A binder for this site on the ApaG domain-containing protein had to cover exposed β-strands on which aromatic and aliphatic side chains lay among polar and charged ones. Burying nonpolar surface is generally favorable, but a polar group that loses its water needs a new partner.

The target sequence was: MKISIQANSTYLPDQSIQESHRFLWTYEIMVTNESGDIVQLLNRYWRITDMTGHVEEVRGPGVVGLQPLIKPEKKFVYNSFCQLSTPHGTMEGEYEMQTLEEKRFIVQIPKFVLAAPLDIAETFRSRLH

The starting antibody Fv was: VH: QVQLQQSDAELVKPGASVKISCKASGYTFSENAMHWVKQKPEQGLEWIGYIFPKLNVRKYNEKFKGKATLTADKSSSTAYMQLNSLTSEDSAVYFCKMHLLDYWGQGTTLTVSS VL: DIVMTQSQKFMSTSLGNRVSVTCKASQNVLDFLAWFQQKPGQSPKTLIYSASMEQSGVPDRFTGSGSGTDFTLTINNVQSEDLAEYFCQQQGNYTWTFGGGTKLEIK

This is the structural model for those sequences.
């Protein structure tokens, strides 16, 4: 199955509380079905790593409460939130999908960066010492 | 089955406050943002703001800052919108709406009349 | 704010015809675009999400197209139950804006 994933993130300065080590992003995902089959997104898996190396894993059905059926050459877009205790980290993961014949397969979500502005990251690092 | 059940219609006097509820069922409430939308008769839809319960994140349309306050109770899967200092311009139907999903509340009619 | 413009406020057609409702965004919204149908006294109902993804239970005669700034909802073989108002909405960055709506009437 040829399914392409594009991911981007946007830092939320007004929603973050740097002194409390609460750093927030939105992330935006585009799933493009470049196969000849109708596919359904069934389950998600996220591996979220902060700048200290701490890992959080998230598993669940669908994305944003949806298990969309994506026809050939169609794109599905969604966005959601991620919080870290550090001003830098990464997200990566998998979607479990199936065809109409219920053949299941895994699609990799390429790693993408969650980064706060450089001045915030430098301030955070200086306080660790 | 996803359902969004809003509180009953309200008839209130100018200057009062009202709190409209939206009880959600059939999905993981904390994992999805809840939006609020205003519709006046024969007029378009106007976005008020959202709340993302898991992280307690809120954002408001500038027009509604100070007018609306959005809250959520994760234990009861209920989102709330409080409207303050009511005037006749606040008379409308108010909807809760799940982010990106095809689930709208049934609407709550607010009538502000002296 | 991203302004969503539906240039036609009213459209009139006959049963069985094909109609197109247009929507223009003031900025690139990628594929974060939805179309809703609303009948009097009812909540809006999603027809199309992600610009061209058909909502479950929506008749095949409804299709969405476009990306970026120019979007179209096409209703093929218009039926009497399609008498309604149609709105577009951008859903990018969690800040929502709606088009002004297009009322479809059937002669």
């Amino acid at each position: 199955m040829k399914i392409s994933i594009q991911a981007n993130s946007t830092y939320l300065p007004d929603q973050s509380i740097q002194e409390s080590h609460r750093f927030l992003w939105t992330y935006e995902i585009m799933v493009t079905n470049e196969s000849g089959d109708i596919v359904q997104l069934l389950n998600r898996y996220w591996r979220i790593t902060d700048m200290t190396g701490h890992v959080e894993e998230v598993r669940g059905p669908g994305v944003v409460g949806l298990q969309p059926l994506i026809k050939p050459e169609k794109k599905f877009v969604y966005n959601s939130f991620c919080q870290l205790s550090t001003p830098h980290g990464t997200m990566e993961g998998e979607y479990e999908m199936q065809t109409l014949e219920e053949k299941r397969f895994i699609v990799q979500i390429p790693k993408f960066v969650l980064a706060a502005p450089l001045d915030i990251a430098e301030t955070f690092r200086s306080r660790l010492h | 089955q996803v359902q969004l059940q809003q509180s009953d219609a309200e008839l209130v006097k100018p200057g009062a406050s009202v709190k409209i509820s939206c009880k959600a069922s059939g999905y993981t409430f904390s994992e999805n943002a809840m939006h609020w939308v205003k519709q006046k008769p024969e007029q378009g839809l106007e976005w008020i703001g959202y709340i993302f319960p898991k992280l307690n994140v809120r954002k408001y349309n500038e027009k509604f800052k100070g007018k609306a306050t959005l809250t959520a109770d994760k234990s009861s899967s209920t989102a709330y919108m409080q409207l303050n200092s009511l005037t006749s311009e606040d008379s409308a139907v108010y909807f809760c709406k799940m982010h990106l999903l095809d689930y709208w509340g049934q609407g709550t009619t607010l009538t502000v009349s002296s | 704010d991203i302004v969503m413009t539906q240039s036609q406020k009213f459209m009139s057609t006959s049963l069985g015809n094909r109609v197109s409702v247009t929507c223009k965004a003031s900025q690139n919204v990628l594929d974060f675009l939805a179309w809703f149908q609303q009948k009097p006294g009812q909540s809006p109902k999603t027809l199309i999400y992600s610009a061209s993804m058909e909502q479950s239970g929506v008749p095949d005669r409804f299709t969405g197209s476009g990306s970026g700034t120019d979007f179209t909802l096409t209703i093929n073989n218009v039926q009497s139950e399609d008498l309604a108002e149609y709105f577009c909405q951008q859903q990018g960055n969690y800040t929502w804006t709606f088009g002004g709506g297009t009322k479809l009437e059937i002669k």

All structures and changes in binding described here were computational predictions rather than experimental observations. Antibody residues carry the prefix H: (heavy chain) or L: (light chain), target residues carry none, and numbering is sequential along each chain.

In the starting model, CDR-H2 gathered around F81, CDR-H3 reached N79 and the loop from V64 to L66, and the light chain lay along the strand from K75 to F81. Each mutant was made from and compared with the parent sequence, meaning the best design up to that point.

H:V57H gave a far poorer predicted binder. The valine had rested against Q15, L24 and F81, a largely nonpolar spot that may not suit a bulkier, more polar ring. The mutant could not be placed reliably, however, so there were no new contacts to check this against.

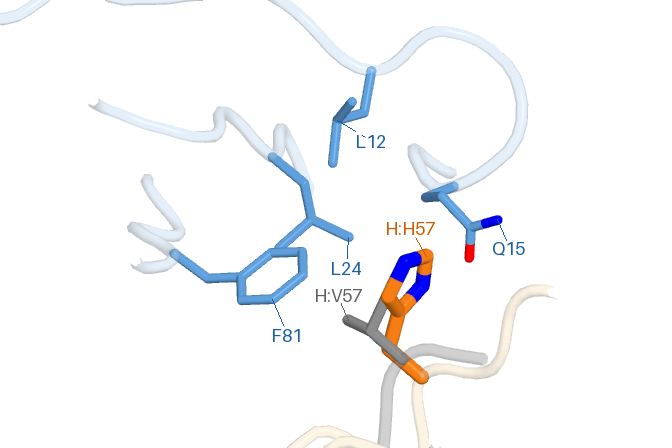
H:V57H is overlaid on the parent's pose near L12, Q15, L24 and F81, with the old side chain gray, the new one orange and target residues blue. Only one of the repeated predictions is pictured each time, with dashes for its possible hydrogen bonds; the text follows the consensus of the predictions, so the two can differ.

H:L55F together with H:V57I made a better predicted binder, which became the parent sequence. Leucine had touched only Q83, whereas phenylalanine spread over L24, F81, C82 and Q83, and its backbone hydrogen-bonded to R22. Isoleucine kept the valine's partners, and L:M53 gained contact with F76. Fuller coverage of the nonpolar patch probably helped, though neither mutation was tested alone.

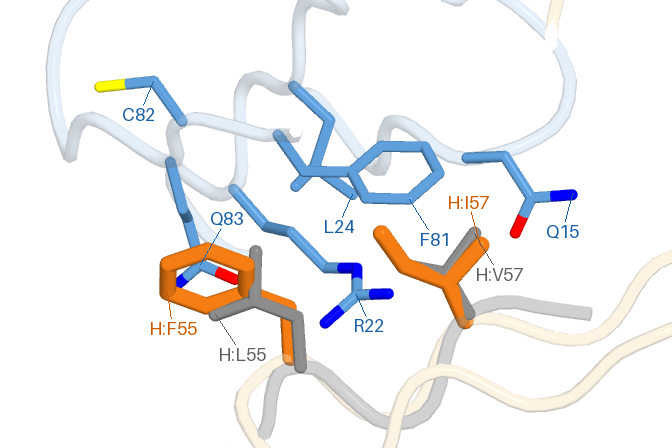
H:L55F and H:V57I are shown with Q15, R22, L24, F81, C82 and Q83.

The mutant carrying H:I57V and L:D31Y was a much poorer predicted binder. The pose shifted, leaving the restored valine against Q15 alone and breaking the backbone hydrogen bonds from H:F55 to R22 and from H:R58 to Q15. The tyrosine kept V77 and added M30, which apparently did not make up for a loosened CDR-H2.

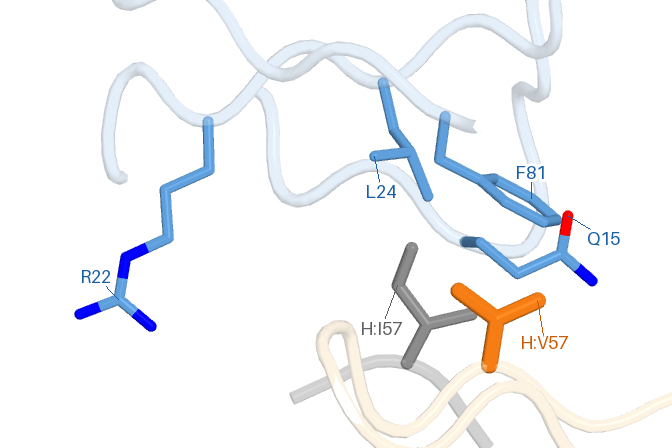
H:I57V is shown among Q15, R22, L24 and F81.

Combining H:N32S with L:L30H produced a poorer predicted binder. The asparagine had only grazed V64 and G65, and the leucine E28, while neither replacement held a lasting contact. H:L100 also left V64, and the backbone of L:Q91 lost its hydrogen bond to N79, suggesting that peripheral residues can help position others.

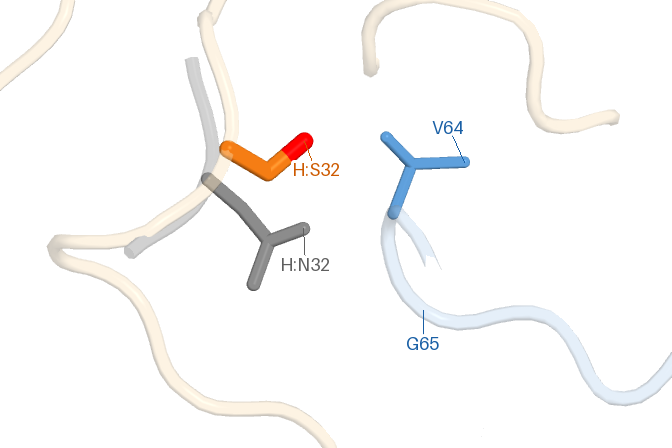
H:N32S appears beside V64 and G65.

With H:F55Y and L:S50Y, the antibody became a far poorer predicted binder. H:Y55 kept most of the phenylalanine's contacts but lost L24. L:Y50 lay against E28 and V77, giving up the serine's contact with F76 and its hydrogen bond to the V77 backbone. Either an added hydroxyl near the nonpolar patch or a large ring crowding the strand could have been responsible.

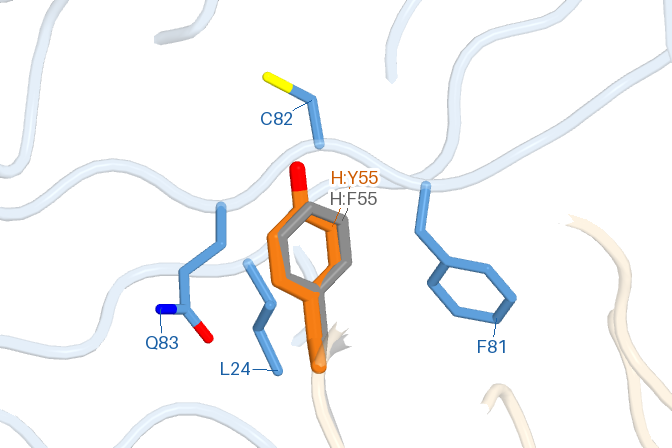
H:F55Y is drawn with L24, F81, C82 and Q83.

L:G92H yielded a better predicted binder and was carried forward into the parent sequence. Glycine had scarcely reached N79, whereas histidine formed a hydrogen bond to E28. Because this mutation came alone, the gain belonged to it, even though H:L100 lost contact with V64. Giving the target's carboxylate a partner was the likely reason.

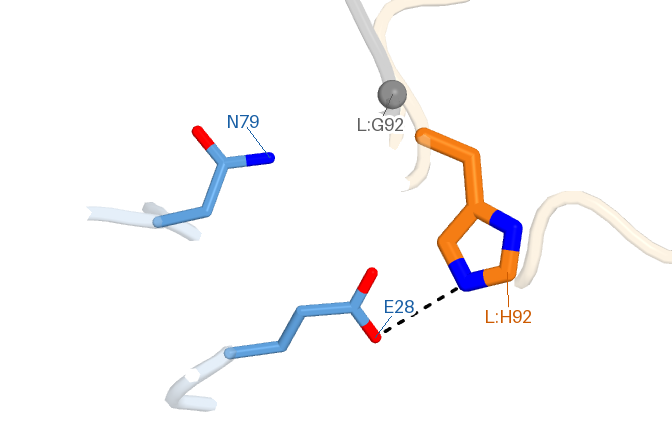
L:G92H is shown with E28 and N79.

L:L30N plus L:M53N left predicted binding about the same, and the parent sequence was retained. L:N30 brushed E28 just as the leucine had. At L:53, methionine's packing against I70, K74, K75 and F76 gave way to a hydrogen bond with the K75 backbone, while L:D31 gained a salt bridge to K75. The new polar contacts may have offset the lost packing.

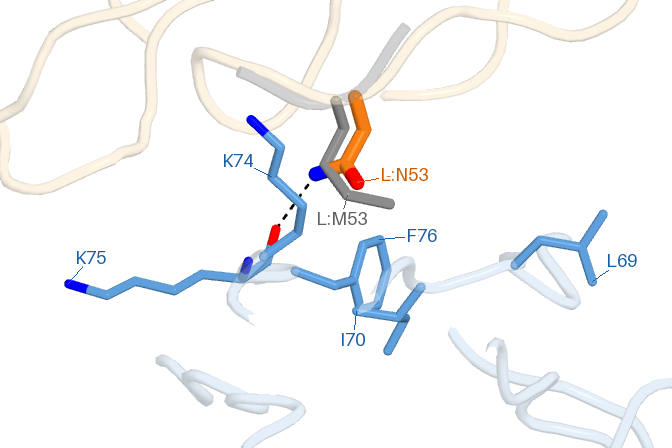
L:M53N appears with L69, I70, K74, K75 and F76.

Pairing H:R58S with L:M53N resulted in a poorer predicted binder. The asparagine behaved as before, but the serine lost the backbone hydrogen bond that arginine had made to Q15, and H:F55 let go of R22, L24 and C82. Since L:M53N had been tolerated in the previous mutant, H:R58S was the likelier cause. A side chain can influence a backbone contact, perhaps by shaping its loop.

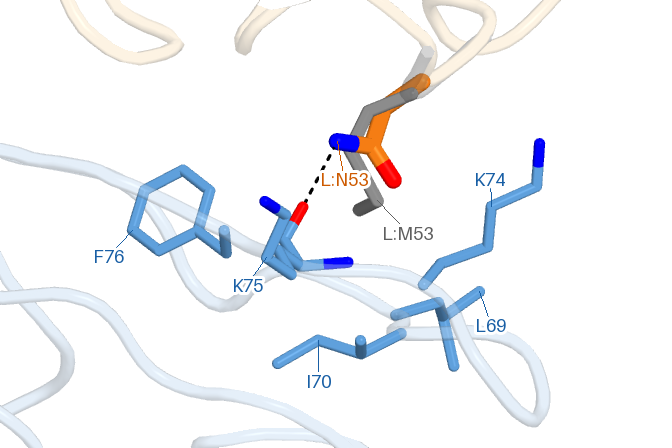
L:M53N in this mutant is drawn near L69, I70, K74, K75 and F76.

H:F52R was a far poorer predicted binder. Phenylalanine had packed against F81, and the arginine mutant had no dependable pose from which to read contacts. Replacing an aromatic partner with a charge that is costly to bury was a plausible explanation.

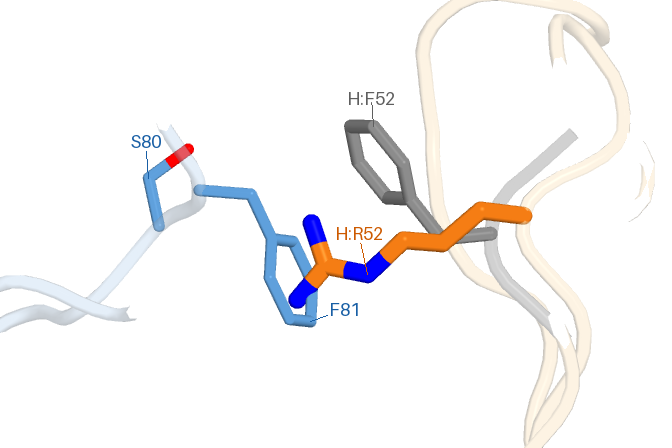
H:F52R is superimposed on the parent's pose beside S80 and F81.

Introducing H:H99E and L:S50Q led to a much poorer predicted binder. Glutamate lost the histidine's hydrogen bond to N79 and found no stable partner. Glutamine preserved the bond to the V77 backbone but packed against V77 instead of F76, and elsewhere the salt bridge from H:K59 to D14 disappeared. An unpaired charge may have been costly, although the two mutations could not be separated.

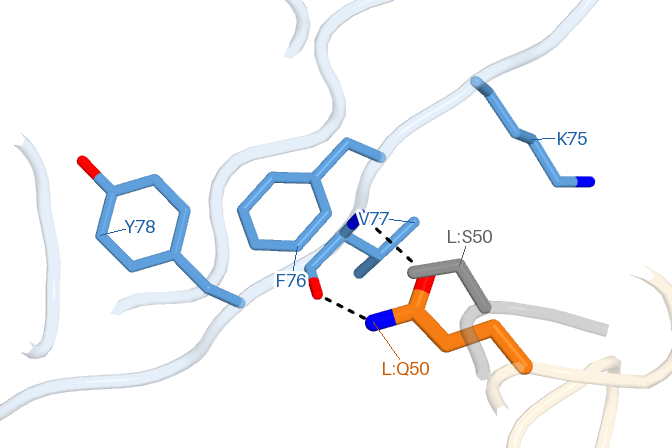
L:S50Q is shown along K75, F76, V77 and Y78.

L:D31A made neither a better nor a poorer predicted binder, and it was not kept. Alanine touched V77 as aspartate had, which suggested that the carboxylate contributed little overall.

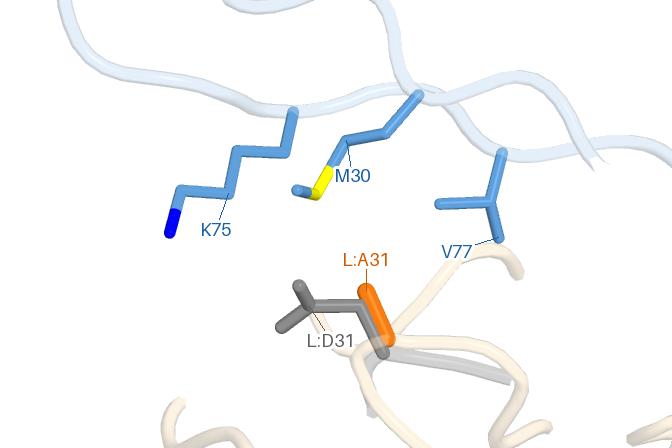
L:D31A is drawn with M30, K75 and V77.

H:F55D turned the parent sequence into a far poorer predicted binder. The ring that had covered L24, F81, C82 and Q83 was replaced by a short, charged side chain. No trustworthy pose emerged, so a mismatch with the nonpolar patch remained an inference from chemistry.

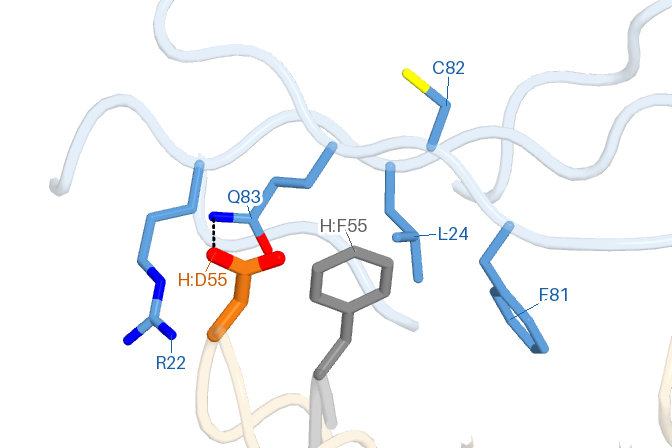
H:F55D appears with R22, L24, F81, C82 and Q83.

The mutant with H:H99Y and L:D31Y was roughly level with the parent sequence as a predicted binder and did not replace it. Where histidine had hydrogen-bonded to N79, H:Y99 bonded to both its side chain and its backbone and also touched V64. L:Y31 extended from V77 to M30 and K75. The added contacts brought no clear gain, possibly in part because L:Q91 lost its own bond to N79. Tolerance of L:D31Y here also hinted that H:I57V had driven the earlier decline, though the backgrounds differed.

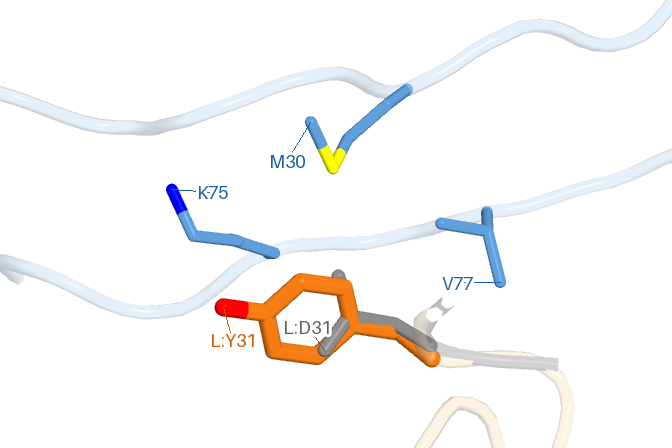
L:D31Y is shown next to M30, K75 and V77.

H:K59Y gave a poorer predicted binder. Lysine's salt bridge to D14 was exchanged for packing against Q15, and the pose moved. CDR-H1 gained hydrogen bonds to the backbone of V64 and G65, while H:F55 lost R22, L24 and C82. The charge pair had probably helped hold CDR-H2 over its patch.

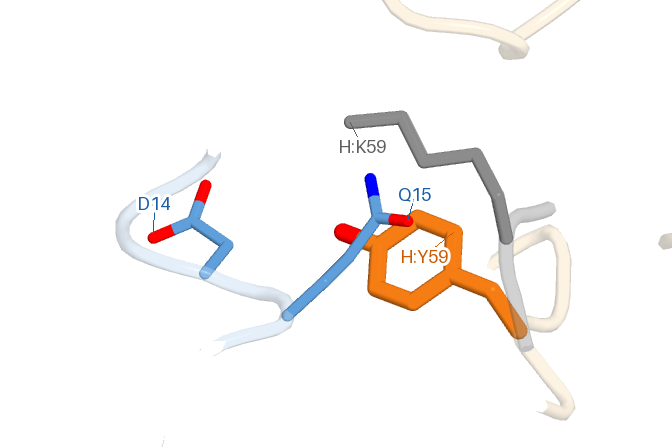
H:K59Y is drawn beside D14 and Q15.

Together, H:F55L and L:W96Q made a poorer predicted binder. Leucine retained Q83 and the backbone bond to R22 but no longer reached L24, F81 or C82, consistent with a benefit from the larger ring. Neither residue at L:96 had a persistent target contact, so the contacts could not explain any effect of that mutation.

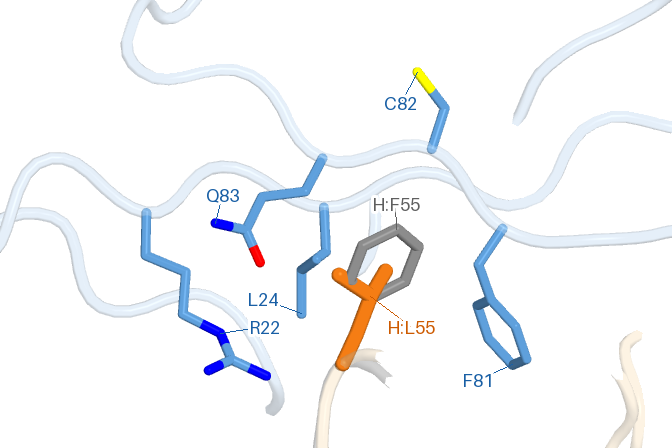
H:F55L is shown with R22, L24, F81, C82 and Q83.

The best design overall carried H:L55F, H:V57I and L:G92H. It was a far better predicted binder than the starting antibody, and its interface was modelled with confidence.

Its sequence was: VH: QVQLQQSDAELVKPGASVKISCKASGYTFSENAMHWVKQKPEQGLEWIGYIFPKFNIRKYNEKFKGKATLTADKSSSTAYMQLNSLTSEDSAVYFCKMHLLDYWGQGTTLTVSS VL: DIVMTQSQKFMSTSLGNRVSVTCKASQNVLDFLAWFQQKPGQSPKTLIYSASMEQSGVPDRFTGSGSGTDFTLTINNVQSEDLAEYFCQQQHNYTWTFGGGTKLEIK

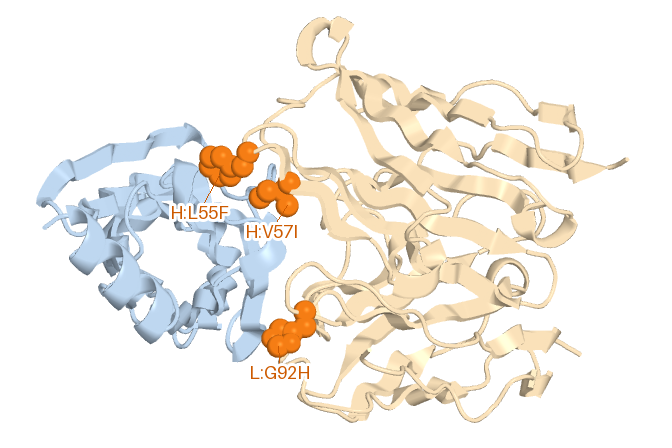
The whole final complex is shown with the target pale blue, the antibody pale orange and the side chains that differ from the start as orange spheres.

The predictions favored nonpolar cover for the patch around L24 and F81, with phenylalanines at H:52 and H:55 and isoleucine at H:57, flanked by H:R58 and H:K59 holding Q15 and D14. On the polar part of the site, they favored histidine at L:92 for E28, a hydrogen-bonding ring at H:99 for N79, and a small serine at L:50 for the V77 backbone. L:F32 and L:Y94 also lined the strand but were never varied, while L:31 and L:53 appeared more forgiving. The models argued against charged or more polar side chains facing F81, and against mutations that pulled CDR-H2 off that patch, even when new contacts formed elsewhere.